A nanobody against a HicA family toxin

The surface covered by this nanobody lay across a helix and the neighbouring strands of its target, a HicA family toxin from a type II toxin-antitoxin system of Nitrososphaerota. Hydrophobic side chains sat there among arginines, lysine and glutamines, offering both nonpolar packing and polar partners.

The target sequence was: MSLRNHNWRDVVKVLSRSGFQITRQKGSHIQLSHNDGRYVTVPRHDPIKEPTLKSILEQAKITKEEFFKQL

The starting nanobody was: QLQLVESGGGLVQAGGSMRLSCAASGFSNINEMGWHRQAPGKQRELVAKILFDWPDYDDSVKGRFTISRDNTKNTVYLQMNSLKVEDTAVYYCAAIIYRNGGELTYWGQGTQVTVSS

Computed backbone of the complex, before any changes:
């Protein structure tokens, strides 16, 4: 399974399923927060570039395996 | 209680214009709002949706319809120009929340738009 060719809405959906919720817009980015104090930003551009998605998952503490399971 | 109330529908001649409104009440936070439509014998289909100030449109309405949102009132609007008979449908407001446990969608009761030739 590849981290290429994923849309920002799909990434937001996975983050929501992992306990994050949208809190604000910051420029062209969507900020999501978790009740435990974590937060992550997702750019509103499709497809999300692979290094960017990798960084989002690291910030969210979501493994690649968890990401693909939640799609 | 959570409620979406559409208004502005009715009868209009082809080539005409109409503006729909949808007011949301009882929601603490709505991430995305939008409009879908369902013509007789057809499935409900996306017309337009808006997250913050970022609209998305179905190809069939691009250049003719404009979605906008008043975040201070939790109200979404659909300005429909150059209406065609094919735009005749019940138009439903949608509110979408991205939160713990995934995406939730709430629907209004719908408002009839009839475009006559």
């Amino acid at each position: 399974m590849s981290l290429r060719n994923h849309n920002w809405r799909d990434v937001v959906k996975v983050l929501s399923r992992s306990g994050f919720q949208i809190t604000r817009q910051k420029g062209s980015h969507i900020q999501l927060s978790h009740n435990d104090g974590r937060y992550v930003t997702v750019p509103r551009h499709d497809p999300i570039k692979e290094p960017t998605l990798k960084s989002i998952l690291e910030q969210a503490k979501i493994t690649k395996e968890e990401f693909f399971k939640q799609l | 209680q959570l409620q979406l109330v559409e208004s502005g529908g009715g009868l209009v001649q082809a080539g005409g214009s109409m503006r729909l409104s949808c007011a949301a009440s009882g929601f603490s936070n709505i991430n995305e709002m939008g409009w879908h439509r369902q013509a007789p014998g057809k499935q409900r289909e996306l017309v337009a949706k808006i997250l913050f100030d970022w609209p998305d449109y179905d190809d069939s309405v691009k250049g003719r319809f404009t979605i906008s949102r008043d975040n201070t009132k939790n109200t979404v609007y659909l300005q429909m120009n150059s209406l065609k008979v094919e735009d005749t449908a019940v138009y439903y407001c949608a509110a979408i929340i991205y939160r713990n446990g995934g995406e939730l969608t709430y629907w209004g009761q719908g408002t009839q738009v009839t475009v006559s030739s």

All structures were computer models, and effects on binding were predicted from them rather than measured. Each step mutated the working design, the best variant so far. Residues are numbered sequentially along each chain, without an antibody numbering scheme, and CDR1 to CDR3 denote the nanobody's recognition loops.

In the first step, adding F52I and Y98I to the binder was predicted to weaken binding. Phe52 in CDR2 had rested against the target's Ile22, Arg24, Gln25 and Ile30, and Tyr98 in CDR3 against its Val12 and Ile22. With both rings replaced, the nanobody could not be placed reliably. Lost aromatic surface was a plausible cause, although the two mutations could not be told apart.

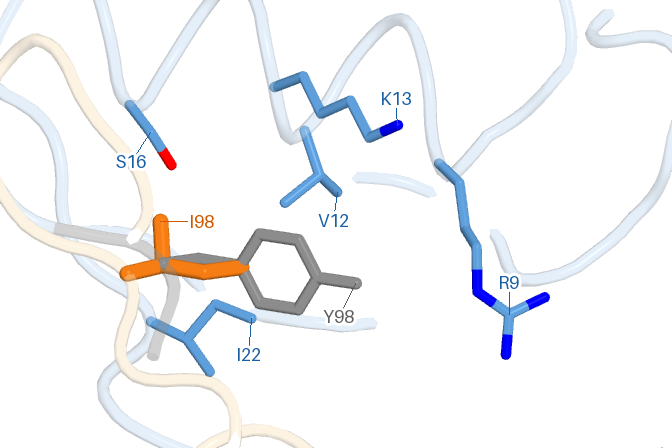
Y98I laid onto the earlier pose near target Arg9, Val12, Lys13, Ser16 and Ile22, with the old side chain gray, the new one orange and target residues blue. Dashes in these pictures mark polar contacts in a single prediction; the description keeps to bonds found in a majority of the models.

For N29Y, the computed change in binding was negligible. Asn29 in CDR1 had made no lasting contact, whereas the longer tyrosine formed a hydrogen bond to the target's Gln21. An exposed hydrogen bond competes with water, which may explain the lack of benefit. The starting design was retained.

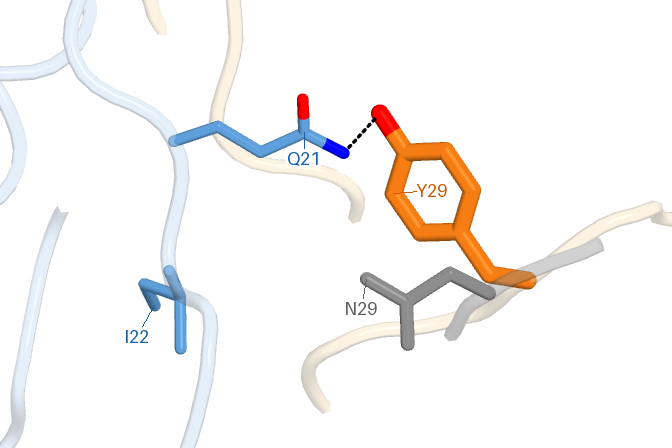
N29Y beside target Gln21 and Ile22.

The variant carrying K49Y and G102A fell short of the working design in predicted binding. The binder's Lys49 had lain against the target's Arg9, bringing two positive charges together, while Gly102 only grazed the target's Ser16 and Arg17. Although tyrosine removed one of those charges, the variant had no dependable pose, and this pair alone could not show which mutation was responsible.

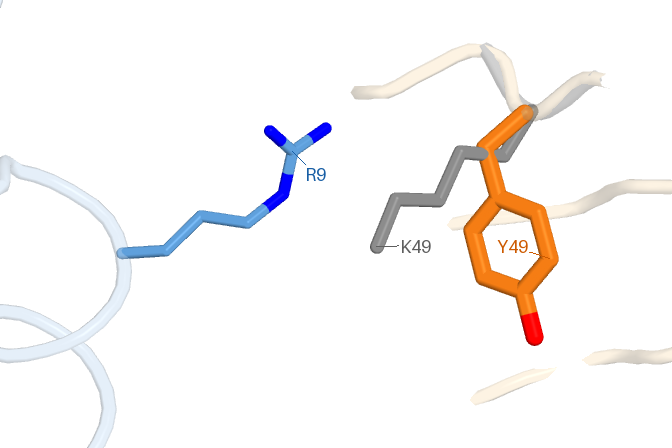
K49Y laid onto the earlier pose beside target Arg9.

Introducing G102A alone was also expected to loosen binding. One added methyl group in CDR3 was enough to leave the complex uncertain. Glycine may have permitted a backbone turn, or a close approach to the target's helix, that alanine did not. This mutation could account for the preceding result, leaving the effect of K49Y unknown.

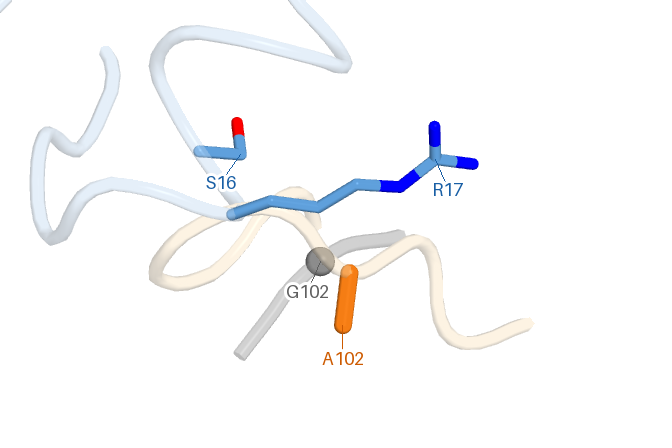
G102A laid onto the earlier pose near target Ser16 and Arg17.

With D56E and I96L, the prediction was for essentially unchanged binding. The binder's Asp56 had formed salt bridges with the target's Arg9 and Arg44. The longer glutamate kept only the first, and the backbone hydrogen bond from binder Pro55 to Arg44 disappeared. Neither side chain at position 96 engaged the target steadily. The contacts did not explain why the losses cost so little, and the pair was not kept.

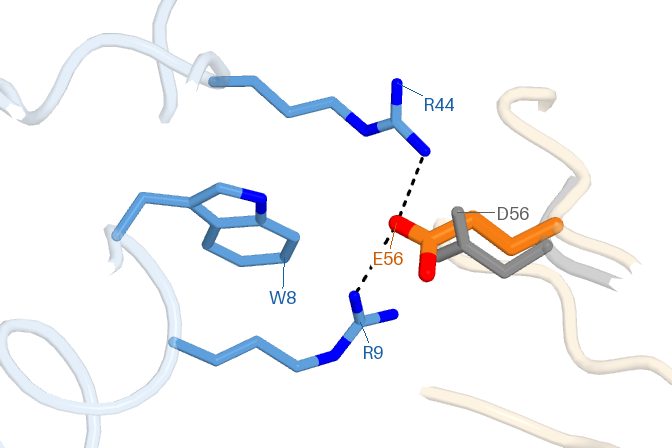
D56E with target Trp8, Arg9 and Arg44.

The N31V and F52S variant underperformed the working design in modelled binding. Asn31 and Phe52 had both leaned on the target's Ile22, and without them no convincing pose emerged. Small, polar serine could hardly cover the strand surface as a phenyl ring had, though the valine may also have contributed.

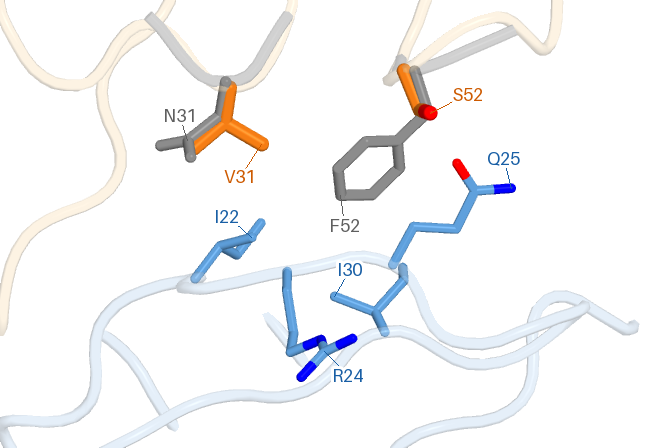
F52S and N31V laid onto the earlier pose near target Ile22, Arg24, Gln25 and Ile30.

Making F52I by itself was predicted to weaken binding. The ring's contacts with the target's Ile22, Arg24, Gln25 and Ile30 gave way to an unsettled complex. Because isoleucine is also strongly hydrophobic, the site appeared to depend on the reach or flat shape of phenylalanine.

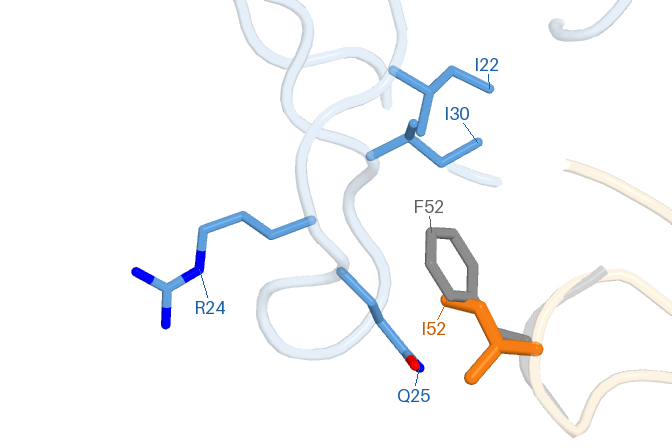
F52I laid onto the earlier pose against target Ile22, Arg24, Gln25 and Ile30.

The computed effect of D56E with R99S was an increase in binding, and both entered the working design. Glu56 again paired with the target's Arg9 but not Arg44. The binder's Arg99 had brushed the target's Ser16, Phe20 and Gln21, and serine was just as lightly engaged, at Ser16 and Arg17. Binder Phe52 lost target Ile30, and binder Gly101 lost its backbone hydrogen bond with Ser16, so the contacts did not explain the gain. Removing a positive charge near a basic surface may have helped, but R99S was not tested alone.

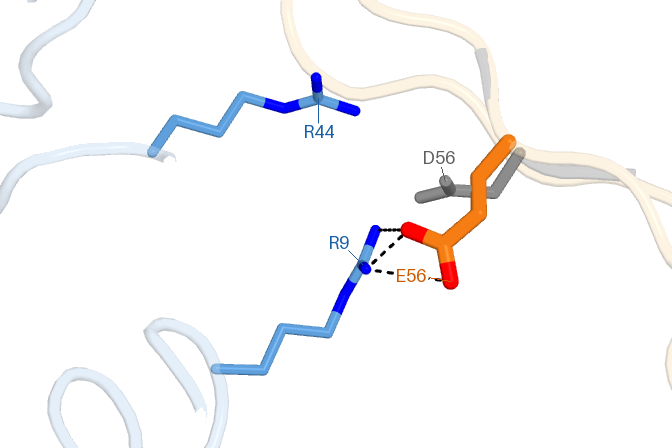
D56E beside target Arg9 and Arg44.

The N29Y and E56K variant outperformed the working design in predicted binding and replaced it. The pose shifted, with Tyr29 lying against the target's Gln21 and hydrogen bonding to the backbone of its Ile22. Lys56 rested against target Arg9, exchanging a salt bridge for adjacent like charges.

Elsewhere, binder Asn31 left Ile22 for a hydrogen bond to target Ser16, while binder Leu51 and Trp54 gained packing against target Ile22 and Trp8, respectively. Arg9 lost both its salt bridge with binder Glu32 and its unfavorable closeness to binder Lys49. The benefit may have come from the whole rearrangement and could not be assigned to either mutation.

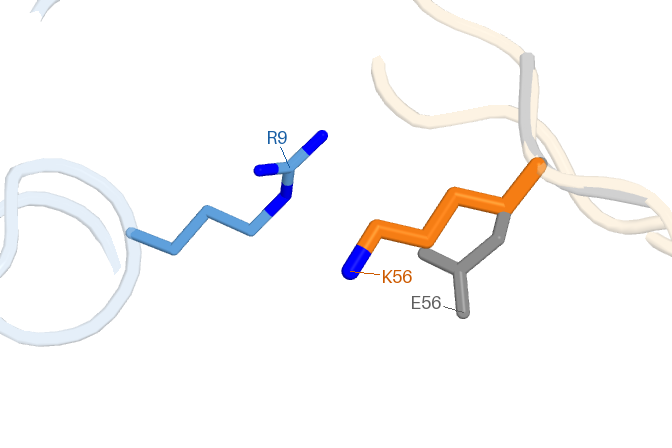
E56K beside target Arg9, with the old binder laid onto the new pose.

Adding L51I was expected to make binding weaker. Leu51 in CDR2 had fitted against the target's Trp8 and Ile22, whereas isoleucine only skimmed its Arg9 and Ile22. Branching closer to the backbone probably spoiled the fit. New links from binder Asn100 to target Gln70 and from binder Glu103 to target Arg17 did not compensate, and leucine stayed.

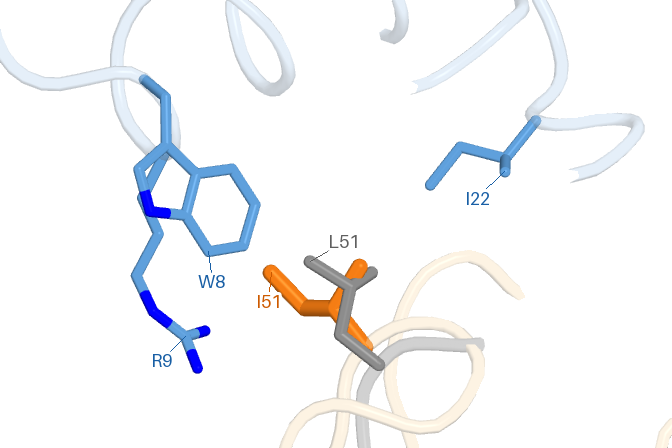
L51I among target Trp8, Arg9 and Ile22.

For Y29T with N31Y, the predicted change was a large decrease in binding. The short threonine scarcely reached the target's Gln21 and lost the hydrogen bond to its Ile22 backbone. Tyr31 gave up the bond to target Ser16 without finding another partner. The pose shifted, restoring binder Glu32's salt bridge with Arg9 but drawing binder Leu51 and Trp54 off Ile22. Together, the CDR1 mutations seemed to disturb packing well beyond their own loop.

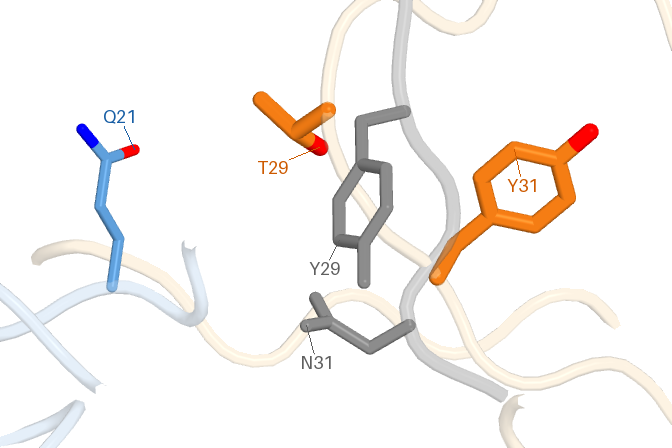
Y29T and N31Y near target Gln21, with the old binder laid onto the new pose.

The S99V variant surpassed the working design in computed binding and was carried forward. Serine had only grazed the target's Arg17, and valine did little more at Arg17 and Gln70. Nearby, however, binder Asn100 gained a hydrogen bond to Gln70 and binder Glu103 a salt bridge with Arg17. Valine may have steadied CDR3 in a suitable shape. The same links had appeared with L51I, but here they came without loss of Leu51's packing.

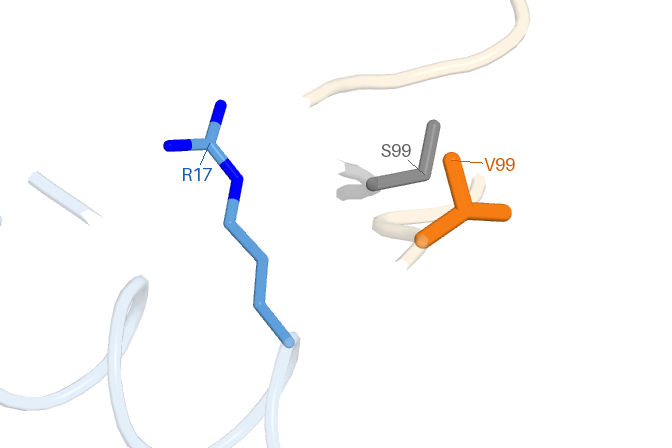
S99V beside target Arg17.

Introducing F52M and G101P was predicted to make binding much weaker. Methionine kept the ring's contact with target Ile22 but lost Arg24, and proline lost Gly101's backbone hydrogen bond to target Gln70. The recently gained links of Asn100 and Glu103 also broke. Proline restricts the backbone and lacks an amide hydrogen, so it may have distorted CDR3, although its share of the loss was not isolated.

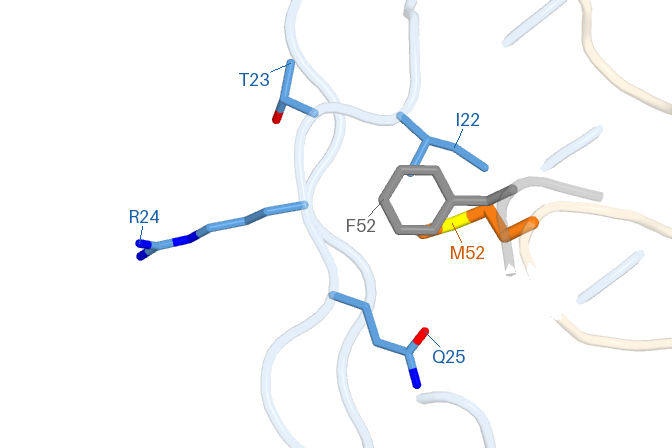
F52M with target Ile22, Thr23, Arg24 and Gln25.

The modelled effect of F52T with E103W was a steep fall in binding. The pair removed the ring lying on the target's Ile22 and Arg24 along with the carboxylate paired with its Arg17. No reliable pose remained, perhaps because two separate parts of the interface were disrupted at once.

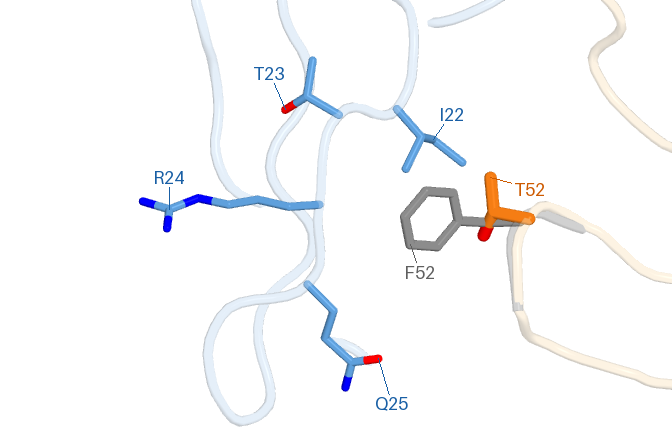
F52T laid onto the earlier pose near target Ile22, Thr23, Arg24 and Gln25.

The Y29R and G101S variant lagged far behind the working design in predicted binding. Arginine still lay against the target's Gln21 but lacked tyrosine's hydrogen bond to the Ile22 backbone, and Ser101 lost the backbone bond to target Gln70. Binder Trp54's backbone bond to target Arg9 and Glu103's salt bridge also went. Either mutation could have contributed to this loss of polar contacts.

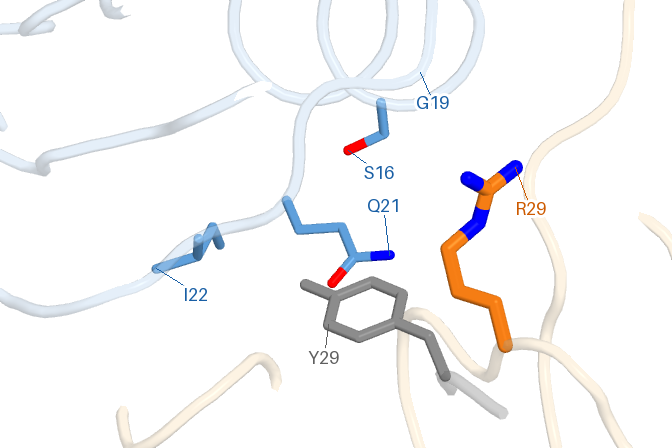
Y29R near target Ser16, Gly19, Gln21 and Ile22.

Adding Y98K was expected to weaken binding greatly. In the working design, Tyr98 lay along the target's helix against Lys13, Ser16 and Arg17. With lysine there, the binder could not be positioned with confidence. The likely reason was loss of the broad ring, perhaps compounded by a positive charge between two basic residues.

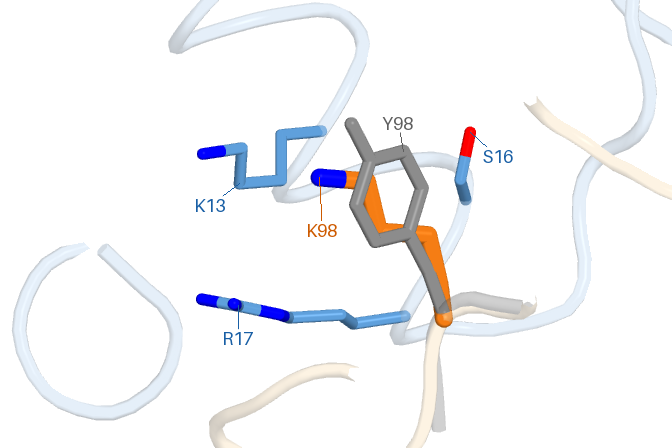
Y98K laid onto the earlier pose beside target Lys13, Ser16 and Arg17.

For F52L, the computed change in binding was a large decrease. Leucine touched the target's Ile22 and Ile30 but lost Arg24, and the neighbouring binder residue Trp54 lost both its packing against Ile22 and its backbone bond to target Arg9. The phenyl ring may therefore have helped to position the rest of CDR2.

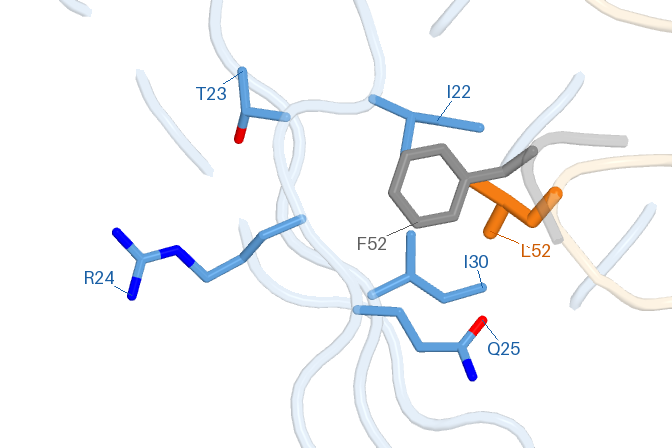
F52L with target Ile22, Thr23, Arg24, Gln25 and Ile30.

The N31L and K56E variant bettered the working design in predicted binding and was adopted. Asn31 had by then been only lightly in touch with target Ser16, whereas leucine settled against the target's Val12, Lys13 and Ile22. Glu56 stayed against target Arg9 and restored the salt bridge. Binder Leu51 moved from target Trp8 and Ile22 to Arg9 and Lys13, binder Phe52 lost Arg24, and binder Lys49 came near the like charge of Lys13. Added nonpolar packing and charge pairing plausibly outweighed the costs, though their shares were not separated.

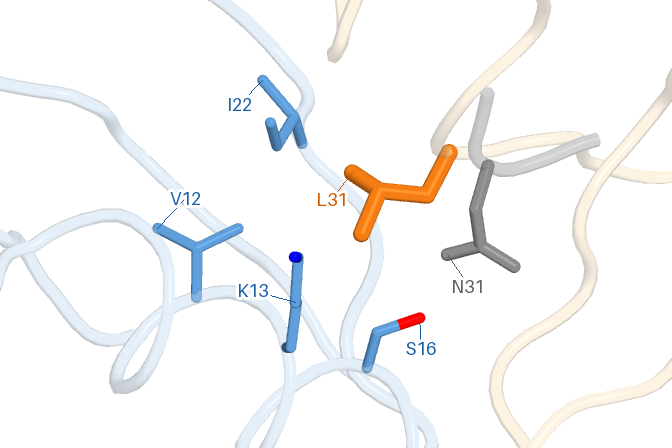
N31L among target Val12, Lys13, Ser16 and Ile22.

This variant was the best of the series, with a confidently modelled interface and far better predicted binding than the start. Its net mutations were N29Y, N31L, D56E and R99V.

Its sequence was: QLQLVESGGGLVQAGGSMRLSCAASGFSYILEMGWHRQAPGKQRELVAKILFDWPEYDDSVKGRFTISRDNTKNTVYLQMNSLKVEDTAVYYCAAIIYVNGGELTYWGQGTQVTVSS

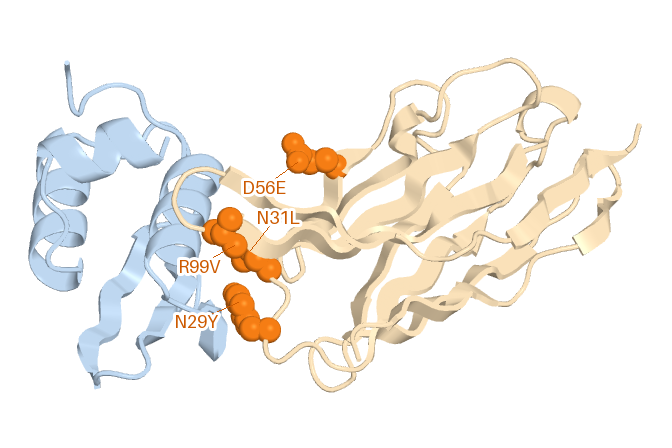
The whole final complex, with the target pale blue, the binder pale orange and side chains that differ from the start shown as orange spheres.

The predictions favored a binder that gathered aromatic and nonpolar side chains around the target's Ile22 and the adjacent helix. Phe52 and Leu31 covered Ile22, Tyr29 bonded to its backbone, and Leu51 and Tyr98 lay along the helix. Trp54, never varied, spanned the target's Trp8, Gln25, Ile30 and Arg44. Around this packing, binder Glu56 and Glu103 met target Arg9 and Arg17, although position 56 also accommodated lysine in one improved design. In CDR3, the models preferred valine to serine at 99 and retained glycines at 101 and 102, whose backbones bonded to target Gln70 and Arg17.

The mutations to avoid, by these predictions, were nonaromatic replacements for Phe52, lysine at 98, isoleucine at 51 and alanine at 102. Replacing Tyr29, Gly101 or Glu103 was also disfavored, though only in paired mutations. Side-chain shape appeared to matter as much as chemical class, since even exchanges between hydrophobic residues lowered predicted binding.